Designing a nanobody against a DUF1904 protein

The surface this nanobody covers combines an exposed tryptophan, a neighboring proline, a pair of phenylalanines and several acidic side chains, close to both ends of the target chain. The target is a DUF1904 domain-containing protein from Bacillota. All structures and outcomes here are a model's predictions, plausible but untested by experiment.

Target sequence: MPQITVKGFTDQQMKNVTPALGQKLSAAIGCPEDWLIFELVPTTFYAGGQQTAGFPIIEVSWFDRTDEVREEVAAILRDTAFELGYTLVQVIFTTLQPDRFYEFEA

Starting nanobody: QVQLVESGGGLVQAGGSLRLSCAASGSTFSTLYMGWYRQAPGKQRDFLAVITTGGSTSYADSVKGRFTISRDNAKNTAYLQMNSLKVEDTAVYYCAAFLNRMMDDPYWGQGTQVTVSS

A model of the two together, with the target as the first chain:
């Protein structure tokens, strides 16, 4: 499952979109839906010394997939942001290295 | 490198049951996440179930309550118990092994055919 971080959404927007988003991403990625966790990072945006509205930034960290899967995930995230009324969204993928990833389960 | 061999596929009537096995070799089985996928003709390979090294399980909605994944670390084997089979369950079933919860670059078995007749 990927690590998904969202900046620029509201708490209510996250509650509204993550059920359907989880279903769509689970299908595209081939992972269990209940393993997908979406982190909201409350963010304040600035430009030229002034606080601005900004725009959503969605970051996906994973061990990578094919170009086709990456493009499908990006399109799903884009459409989610556009359905909420945003007119600009950035989707950023970061490839994790397997030897720098640790997971512990008790 | 891990080798996976599925067995237990075949023809079964709708409403029936079947148990698939996946024997693993070439690595320490207890450190692998084990999963089951299926692929019907002309469709993408679909996720069905996964079991962690610690025995926690997760399922696709389409099979919850009907399919059960399990593992026997002493026999280096994962299982898929399939109950209440439907014609739409007809597919090639694949075992997969993963190093962690990211489920990247799996080792795949060769697949075993399951055919559910009405």
């Amino acid at each position: 499952m990927p690590q998904i971080t969202v900046k620029g959404f509201t708490d209510q927007q996250m509650k509204n979109v993550t059920p359907a988003l989880g279903q769509k991403l689970s299908a595209a990625i081939g992972c269990p839906e209940d393993w997908l966790i979406f982190e909201l990072v409350p963010t304040t945006f600035y430009a030229g010394g002034q606080q601005t509205a900004g725009f959503p930034i969605i970051e996906v960290s994973w061990f990578d997939r094919t170009d086709e899967v990456r493009e499908e995930v990006a399109a799903i995230l884009r459409d989610t942001a556009f359905e909420l009324g945003y007119t600009l969204v950035q989707v950023i993928f970061t490839t994790l290295q397997p030897d720098r990833f640790y997971e512990f389960e008790a | 490198q891990v080798q996976l061999v599925e067995s237990g596929g075949g023809l079964v009537q709708a409403g029936g049951s079947l148990r698939l096995s996946c024997a693993a070799s070439g690595s320490t089985f207890s450190t692998l996440y084990m999963g089951w996928y299926r692929q019907a003709p002309g469709k993408q390979r679909d996720f069905l179930a996964v079991i962690t090294t610690g025995g926690s399980t997760s399922y696709a909605d389409s099979v919850k309550g009907r399919f059960t994944i399990s593992r026997d670390n002493a026999k280096n084997t994962a299982y898929l118990q399939m109950n209440s089979l439907k014609v739409e369950d007809t597919a090639v079933y694949y075992c997969a092994a993963f190093l962690n919860r990211m489920m990247d670059d799996p080792y795949w078995g060769q697949g075993t055919q399951v055919t559910v007749s009405s």

Numbering runs sequentially along each chain, not by an antibody scheme, and mutations are always in the binder. At the start, the binder's three variable loops, CDR1 to CDR3, meet around the target's Trp35. CDR3 also reaches the target's Met1, Phe63 and Phe101, while framework residues Tyr37 and Phe47 lie along the target's loop from Gly30 to Pro32.

1. What happens with G54R in CDR2 and R101L in CDR3? Result: Predicted binding is weaker, and the variant has no reliable pose. The binder's Arg101 forms salt bridges with the target's Glu103 and Glu105 and lies against Met1 and Trp35. Leucine cannot pair with acids, and an arginine at the peripheral position 54 apparently does not compensate.

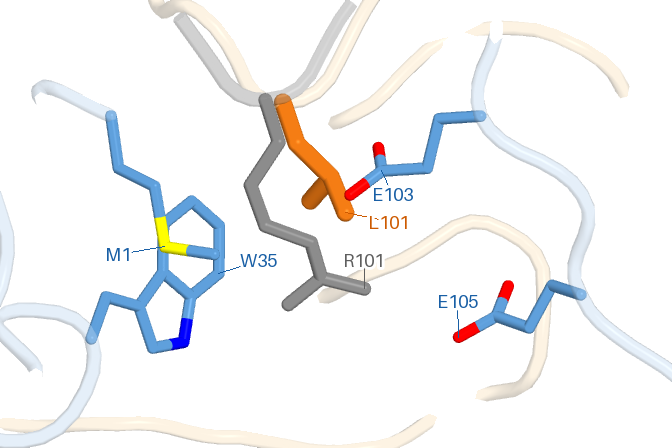
R101L near the target's Met1, Trp35, Glu103 and Glu105, with the old side chain gray, the new one orange and target residues blue. In every panel, a dashed line is a polar contact in that particular model; the discussion ignores those that don't recur across predictions.

2. How do S56R in CDR2 and M102F in CDR3 fare? Result: The predicted effect is negative. The binder's Ser56 only grazes the target, but Met102 nestles against the target's Phe63 and Phe101. A rigid ring may fit there less well than flexible methionine, though the model cannot place this variant with confidence.

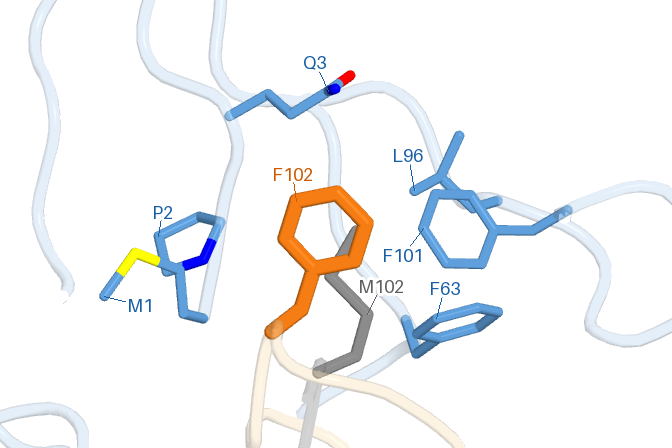
M102F beside the target's Met1, Phe63 and Phe101.

3. What about L99R and D104A, both in CDR3? Result: The pair is computed to be favorable and becomes the best design so far. Position 99 makes no lasting contact before or after, and Ala104 rests on the target's Phe63 as the aspartate does, so contacts do not explain the gain. A more positive loop may suit this acidic surface.

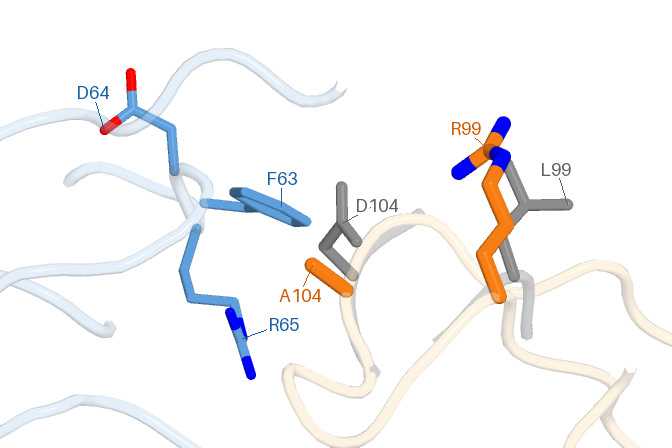
D104A and L99R, with the target's Phe63, Asp64 and Arg65.

4. Within CDR2, what do T52N and S58L do? Result: They are predicted to diminish binding greatly, leaving the pose uncertain. The binder's Thr52 and Ser58 both touch the target's Trp35, and the serine also hydrogen-bonds to Asp34. Leucine cannot make that bond, and asparagine offers the ring a more polar neighbor; either may matter.

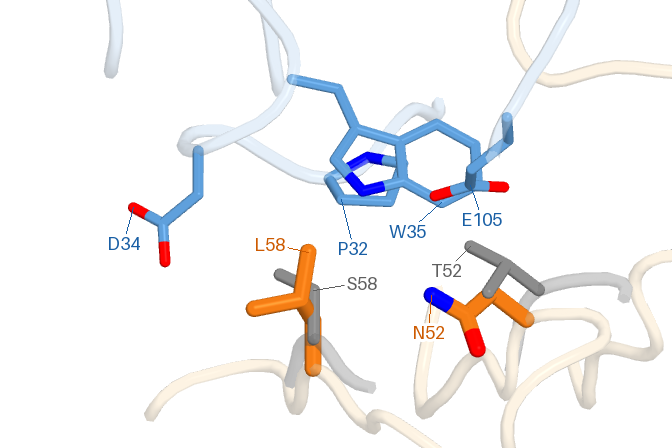
S58L and T52N near the target's Pro32, Asp34 and Trp35.

5. Suppose we combine T53Y in CDR2 with N100L and M102Y in CDR3? Result: The variant is far inferior by the score, with no dependable placement. The binder's Thr53 is marginal to the interface, but Asn100 and Met102 both lean on the target's Phe101. The replacements may crowd that ring.

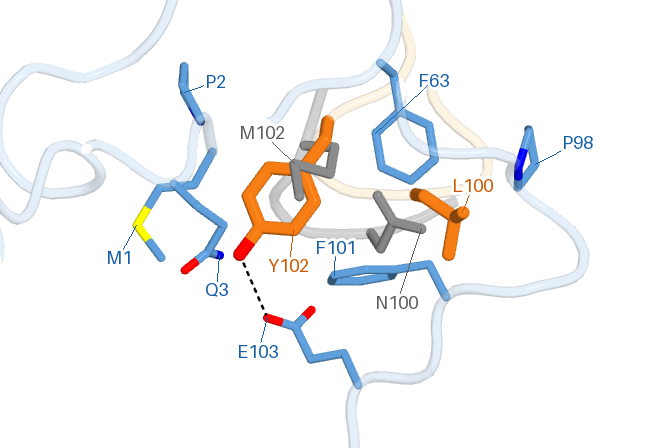
M102Y and N100L with the target's Phe63, Phe101 and Glu103.

6. How does CDR2 respond to T52H and S58T? Result: Predicted binding is weaker, and no clear pose emerges. Threonine keeps a hydroxyl that could bond to the target's Asp34, but adds a branch, while histidine puts a ring where the binder's Thr52 meets the target's Trp35. Either shape could disturb the fit.

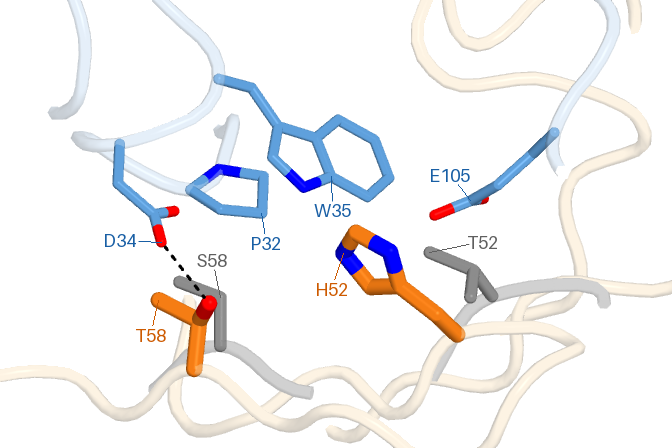
S58T and T52H beside the target's Pro32, Asp34 and Trp35.

7. What follows from G54L, S56R and S58W, all in CDR2? Result: The predicted effect is about neutral, and none is kept. Leu54 now contacts the target's Glu105 and Ala106, Arg56 forms a salt bridge with Glu105, and Trp58 covers Pro32, Asp34 and Trp35. Losses may offset these gains: the hydrogen bond to Asp34, the packing of the binder's Thr52 on Trp35, and the salt bridge from its Arg101 to Glu103.

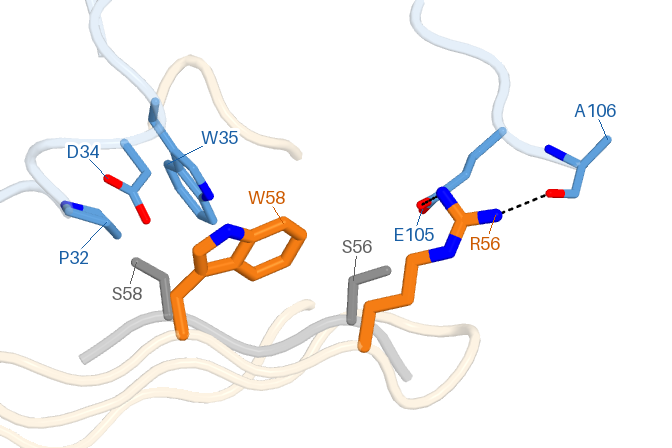
S58W and S56R with the target's Pro32, Asp34, Trp35 and Glu105.

8. Where do M102S and M103Y in CDR3 take us? Result: The predicted effect is strongly negative, and the docking is unresolved. The binder's Met102 packs against the target's Gln3, Phe63 and Phe101, and its Met103 against Cys31, Pro32 and Trp35. Serine probably leaves a gap, while tyrosine may be too bulky.

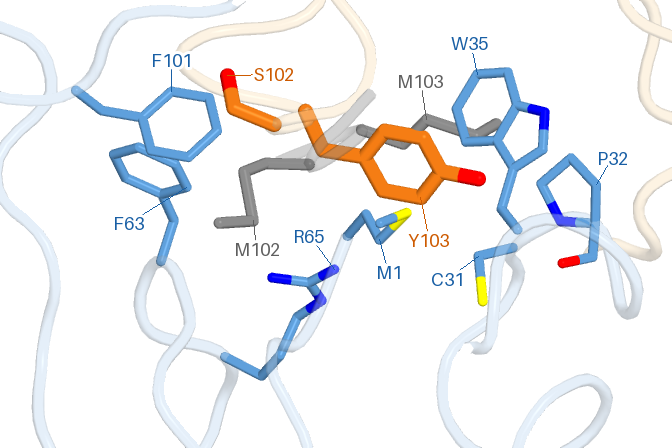
M102S and M103Y among the target's Pro32, Trp35, Phe63 and Phe101.

9. And Y33W in CDR1 with N100D in CDR3? Result: This is computed to be highly unfavorable, without a trustworthy pose. The binder's Tyr33 lies on the target's Trp35 and hydrogen-bonds to Glu103. Tryptophan lacks its hydroxyl, and an aspartate at 100, where asparagine meets the target's Phe101, may be repelled by nearby acids.

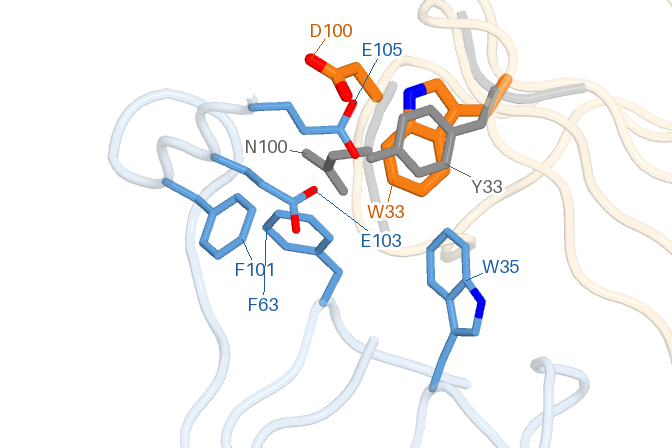
Y33W and N100D near the target's Trp35, Phe101 and Glu103.

10. What comes of G54L in CDR2 with N100G in CDR3? Result: Predicted binding is much stronger, and both mutations join the best design so far. Leu54 packs against the target's Glu105, while Gly100 gives up the contact with Phe101. The binder's Phe98 now reaches Trp35, its Arg99 bonds to the backbone of Pro98, and its Tyr33 to Glu105. Its Met102 loses backbone hydrogen bonds, and Thr52 leaves Trp35. Glycine may let CDR3 settle differently, but neither mutation is tested alone.

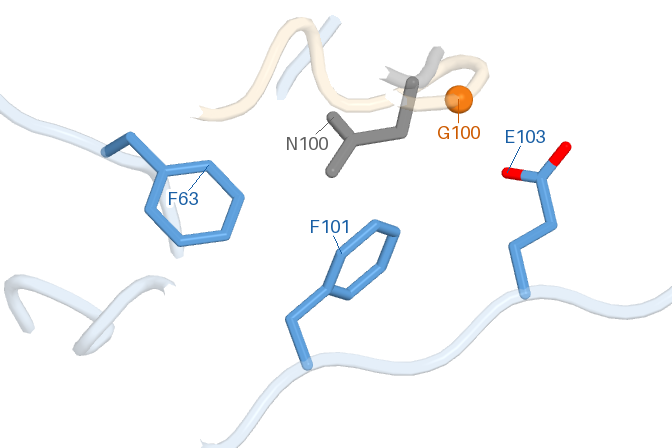
N100G with the target's Phe63, Phe101 and Glu103.

11. What do we get from L54S in CDR2 and F98W in CDR3? Result: The variant is markedly inferior by the score. Ser54 hardly reaches the target's Glu105, and Trp98 loses phenylalanine's contact with Trp35. Hydrogen bonds from the binder's Tyr33 and Arg99 also disappear, and some new packing elsewhere seems not to replace them.

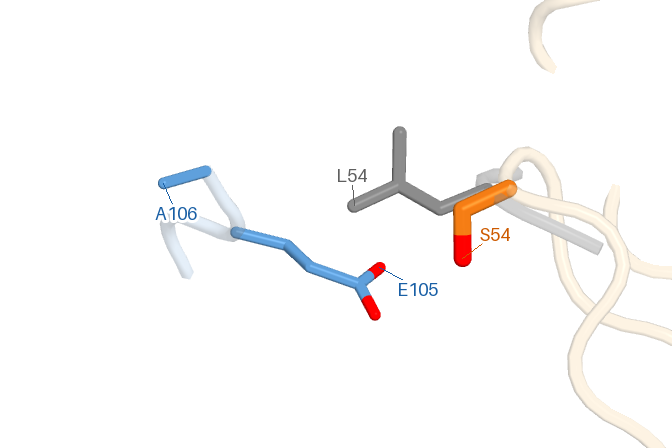
L54S beside the target's Glu105 and Ala106.

12. How does CDR3 take R99L and G100Y? Result: The pair is predicted to diminish binding sharply, and its placement is doubtful. The binder's Arg99 now hydrogen-bonds to the backbone of the target's Pro98 and Phe101, which a leucine side chain cannot do. Tyrosine also demands room that glycine does not need.

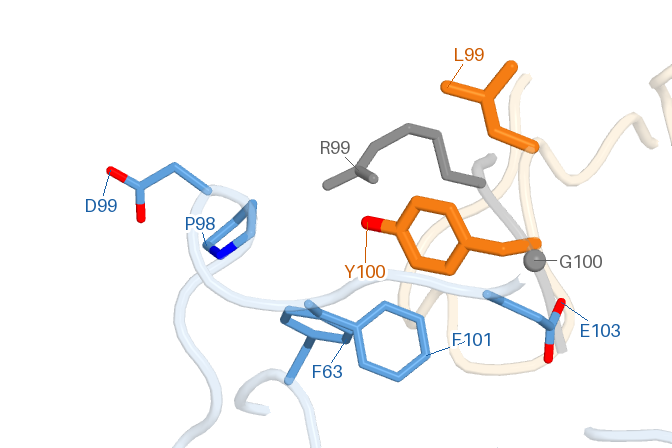
G100Y and R99L near the target's Pro98, Phe101 and Glu103.

13. What if S58Y in CDR2 accompanies F98I and R101V in CDR3? Result: Predicted binding is far weaker, with no convincing pose. The binder's Phe98 and Arg101 both press on the target's Trp35, and shorter, branched side chains may fall short of it. Valine also forfeits the salt bridges, while tyrosine may not preserve serine's bond to the target's Asp34.

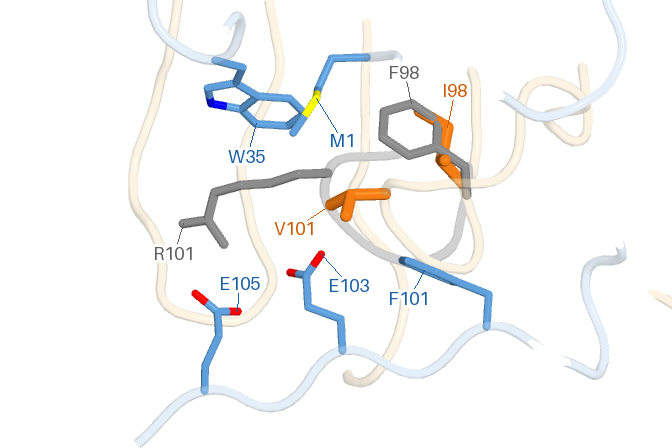
R101V and F98I laid onto the earlier design's pose, with the target's Met1, Trp35, Glu103 and Glu105.

14. What is the effect of V50D in CDR2 and R101Y in CDR3? Result: It is computed to be very unfavorable, and the model finds no firm arrangement. The binder's Val50 sits on the target's Pro32 and Trp35, a nonpolar patch where burying a charge is likely to be costly. Tyrosine, meanwhile, cannot reproduce arginine's pairing with the target's glutamates.

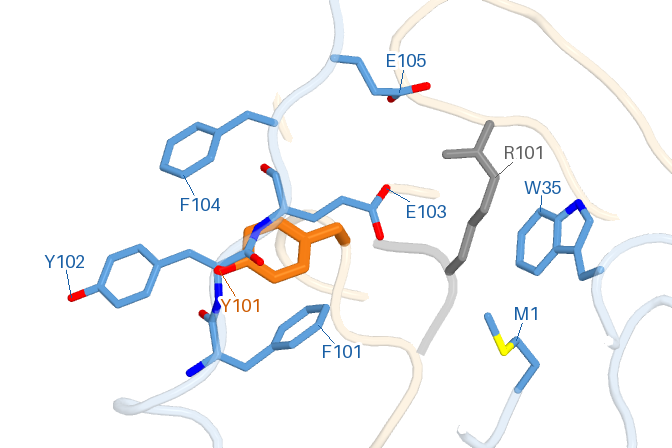
R101Y laid onto the earlier design's pose, near the target's Trp35, Glu103 and Glu105.

15. How about S56R and S58W in CDR2, with P106E in CDR3? Result: They are predicted to boost binding, and all are carried forward. Trp58 trades serine's hydrogen bond for packing across the target's Pro32, Asp34 and Trp35. The binder's Glu106 forms a salt bridge with the target's Arg65, where proline makes no regular contact. Arg56 only brushes Glu105, and the binder's Arg101 loses its bridge to that acid. Both CDR2 mutations appear in the neutral trial 7, so the gain may reflect Glu106 or the changed background.

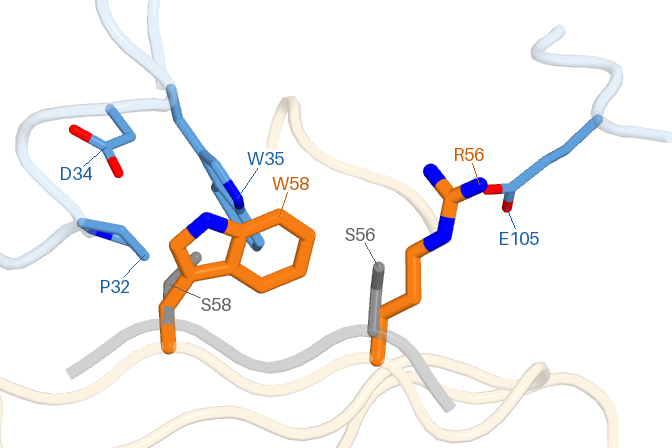
S58W and S56R against the target's Pro32, Asp34, Trp35 and Glu105.

16. What do Y33W in CDR1 and T53A in CDR2 bring? Result: The predicted effect is heavily negative. Trp33 still lies on the target's Trp35 but loses the hydrogen bond to Glu103, and the binder's Val50 comes away from Pro32. Position 53 stays marginal, which makes the tyrosine swap the likelier cause.

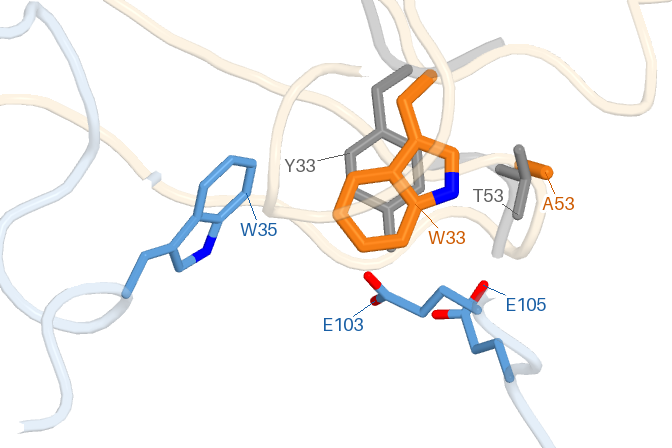
Y33W and T53A with the target's Trp35, Glu103 and Glu105.

17. How do R101Y and M103W fare in CDR3? Result: The variant is greatly inferior by the score and cannot be placed reliably. The binder's Arg101 packs along the target's Met1 and Trp35, while its Met103 lightly touches residues including Cys31 and Trp35. Broad rings may not fit where these slender chains do.

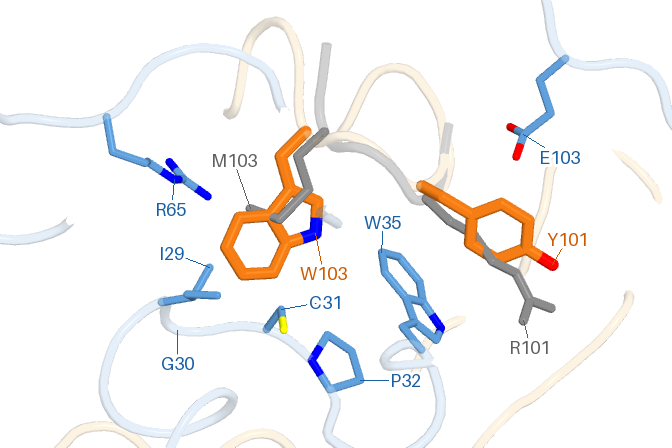
M103W and R101Y near the target's Cys31, Trp35, Arg65 and Glu103.

18. What happens with Y33H, V50I and G100L, one in each CDR? Result: Predicted binding is much weaker, and the pose is unsettled. Histidine may not reach the target's Glu103 as tyrosine does. Isoleucine adds bulk against the target's Pro32 and Trp35, and leucine could restrict the loop where glycine leaves it free.

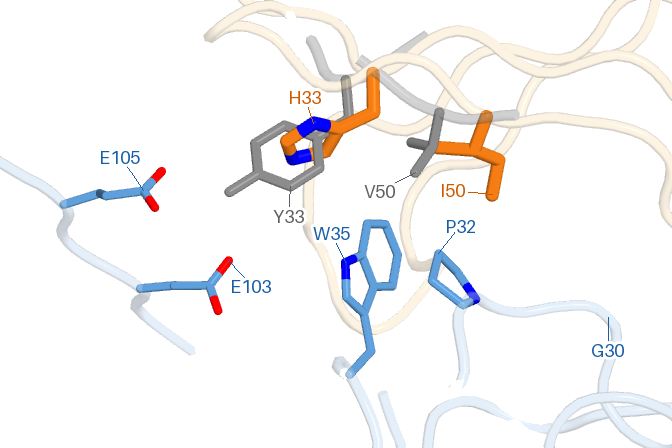
V50I and Y33H beside the target's Pro32, Trp35 and Glu103.

19. What about Y33N in CDR1 with R99N and R101K in CDR3? Result: The combination is computed to be strongly unfavorable, with no credible pose. Asn33 removes a ring from the target's Trp35, and Asn99 is probably too short for arginine's bonds to the target backbone. Lys101 keeps the charge but lacks arginine's flat tip; its share of the loss is unknown.

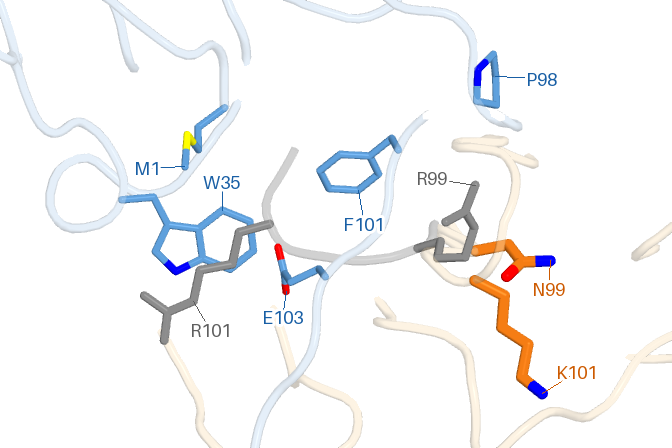
R101K and R99N laid onto the earlier design's pose, with the target's Trp35, Pro98, Phe101 and Glu103.

The best design overall comes from trial 15 and carries G54L, S56R, S58W, L99R, N100G, D104A and P106E. Its predicted binding is much stronger than the starting nanobody's, and the modelled interface is moderately confident.

Final nanobody: QVQLVESGGGLVQAGGSLRLSCAASGSTFSTLYMGWYRQAPGKQRDFLAVITTLGRTWYADSVKGRFTISRDNAKNTAYLQMNSLKVEDTAVYYCAAFRGRMMADEYWGQGTQVTVSS

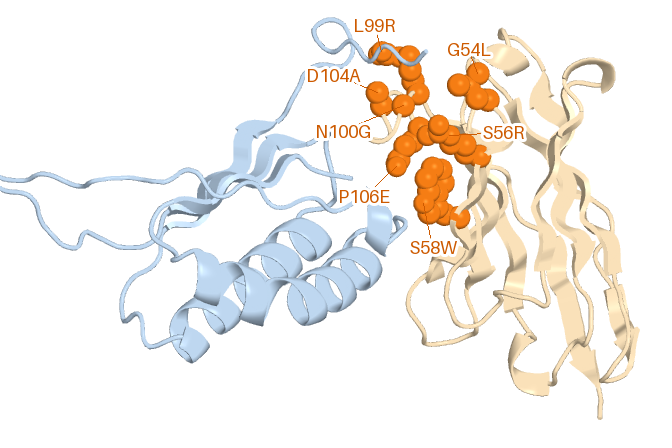
The final complex, with the target pale blue, the binder pale orange and side chains that differ from the start as orange spheres.

What does this target want from a binder? The predictions favor enclosing its Trp35 with the binder's Tyr33, Val50, Trp58, Phe98 and Arg101, while framework Tyr37 and Phe47 hold the loop beside it. On the target's Phe63 and Phe101, they favor flexible, nonpolar Met102 and small Ala104. Glycine is preferred at binder position 100, and leucine at 54, against the target's Glu105. The favored polar links run from the binder's Tyr33 to the target's Glu103, from Arg99 to the target backbone, and from Glu106 to the target's Arg65.

The predictions disfavor replacing the binder's Tyr33 or Arg101, putting rings at 102 or 103, adding bulk at 100, and placing a charge at 50. Because every trial combines mutations, these preferences for single positions remain inferences.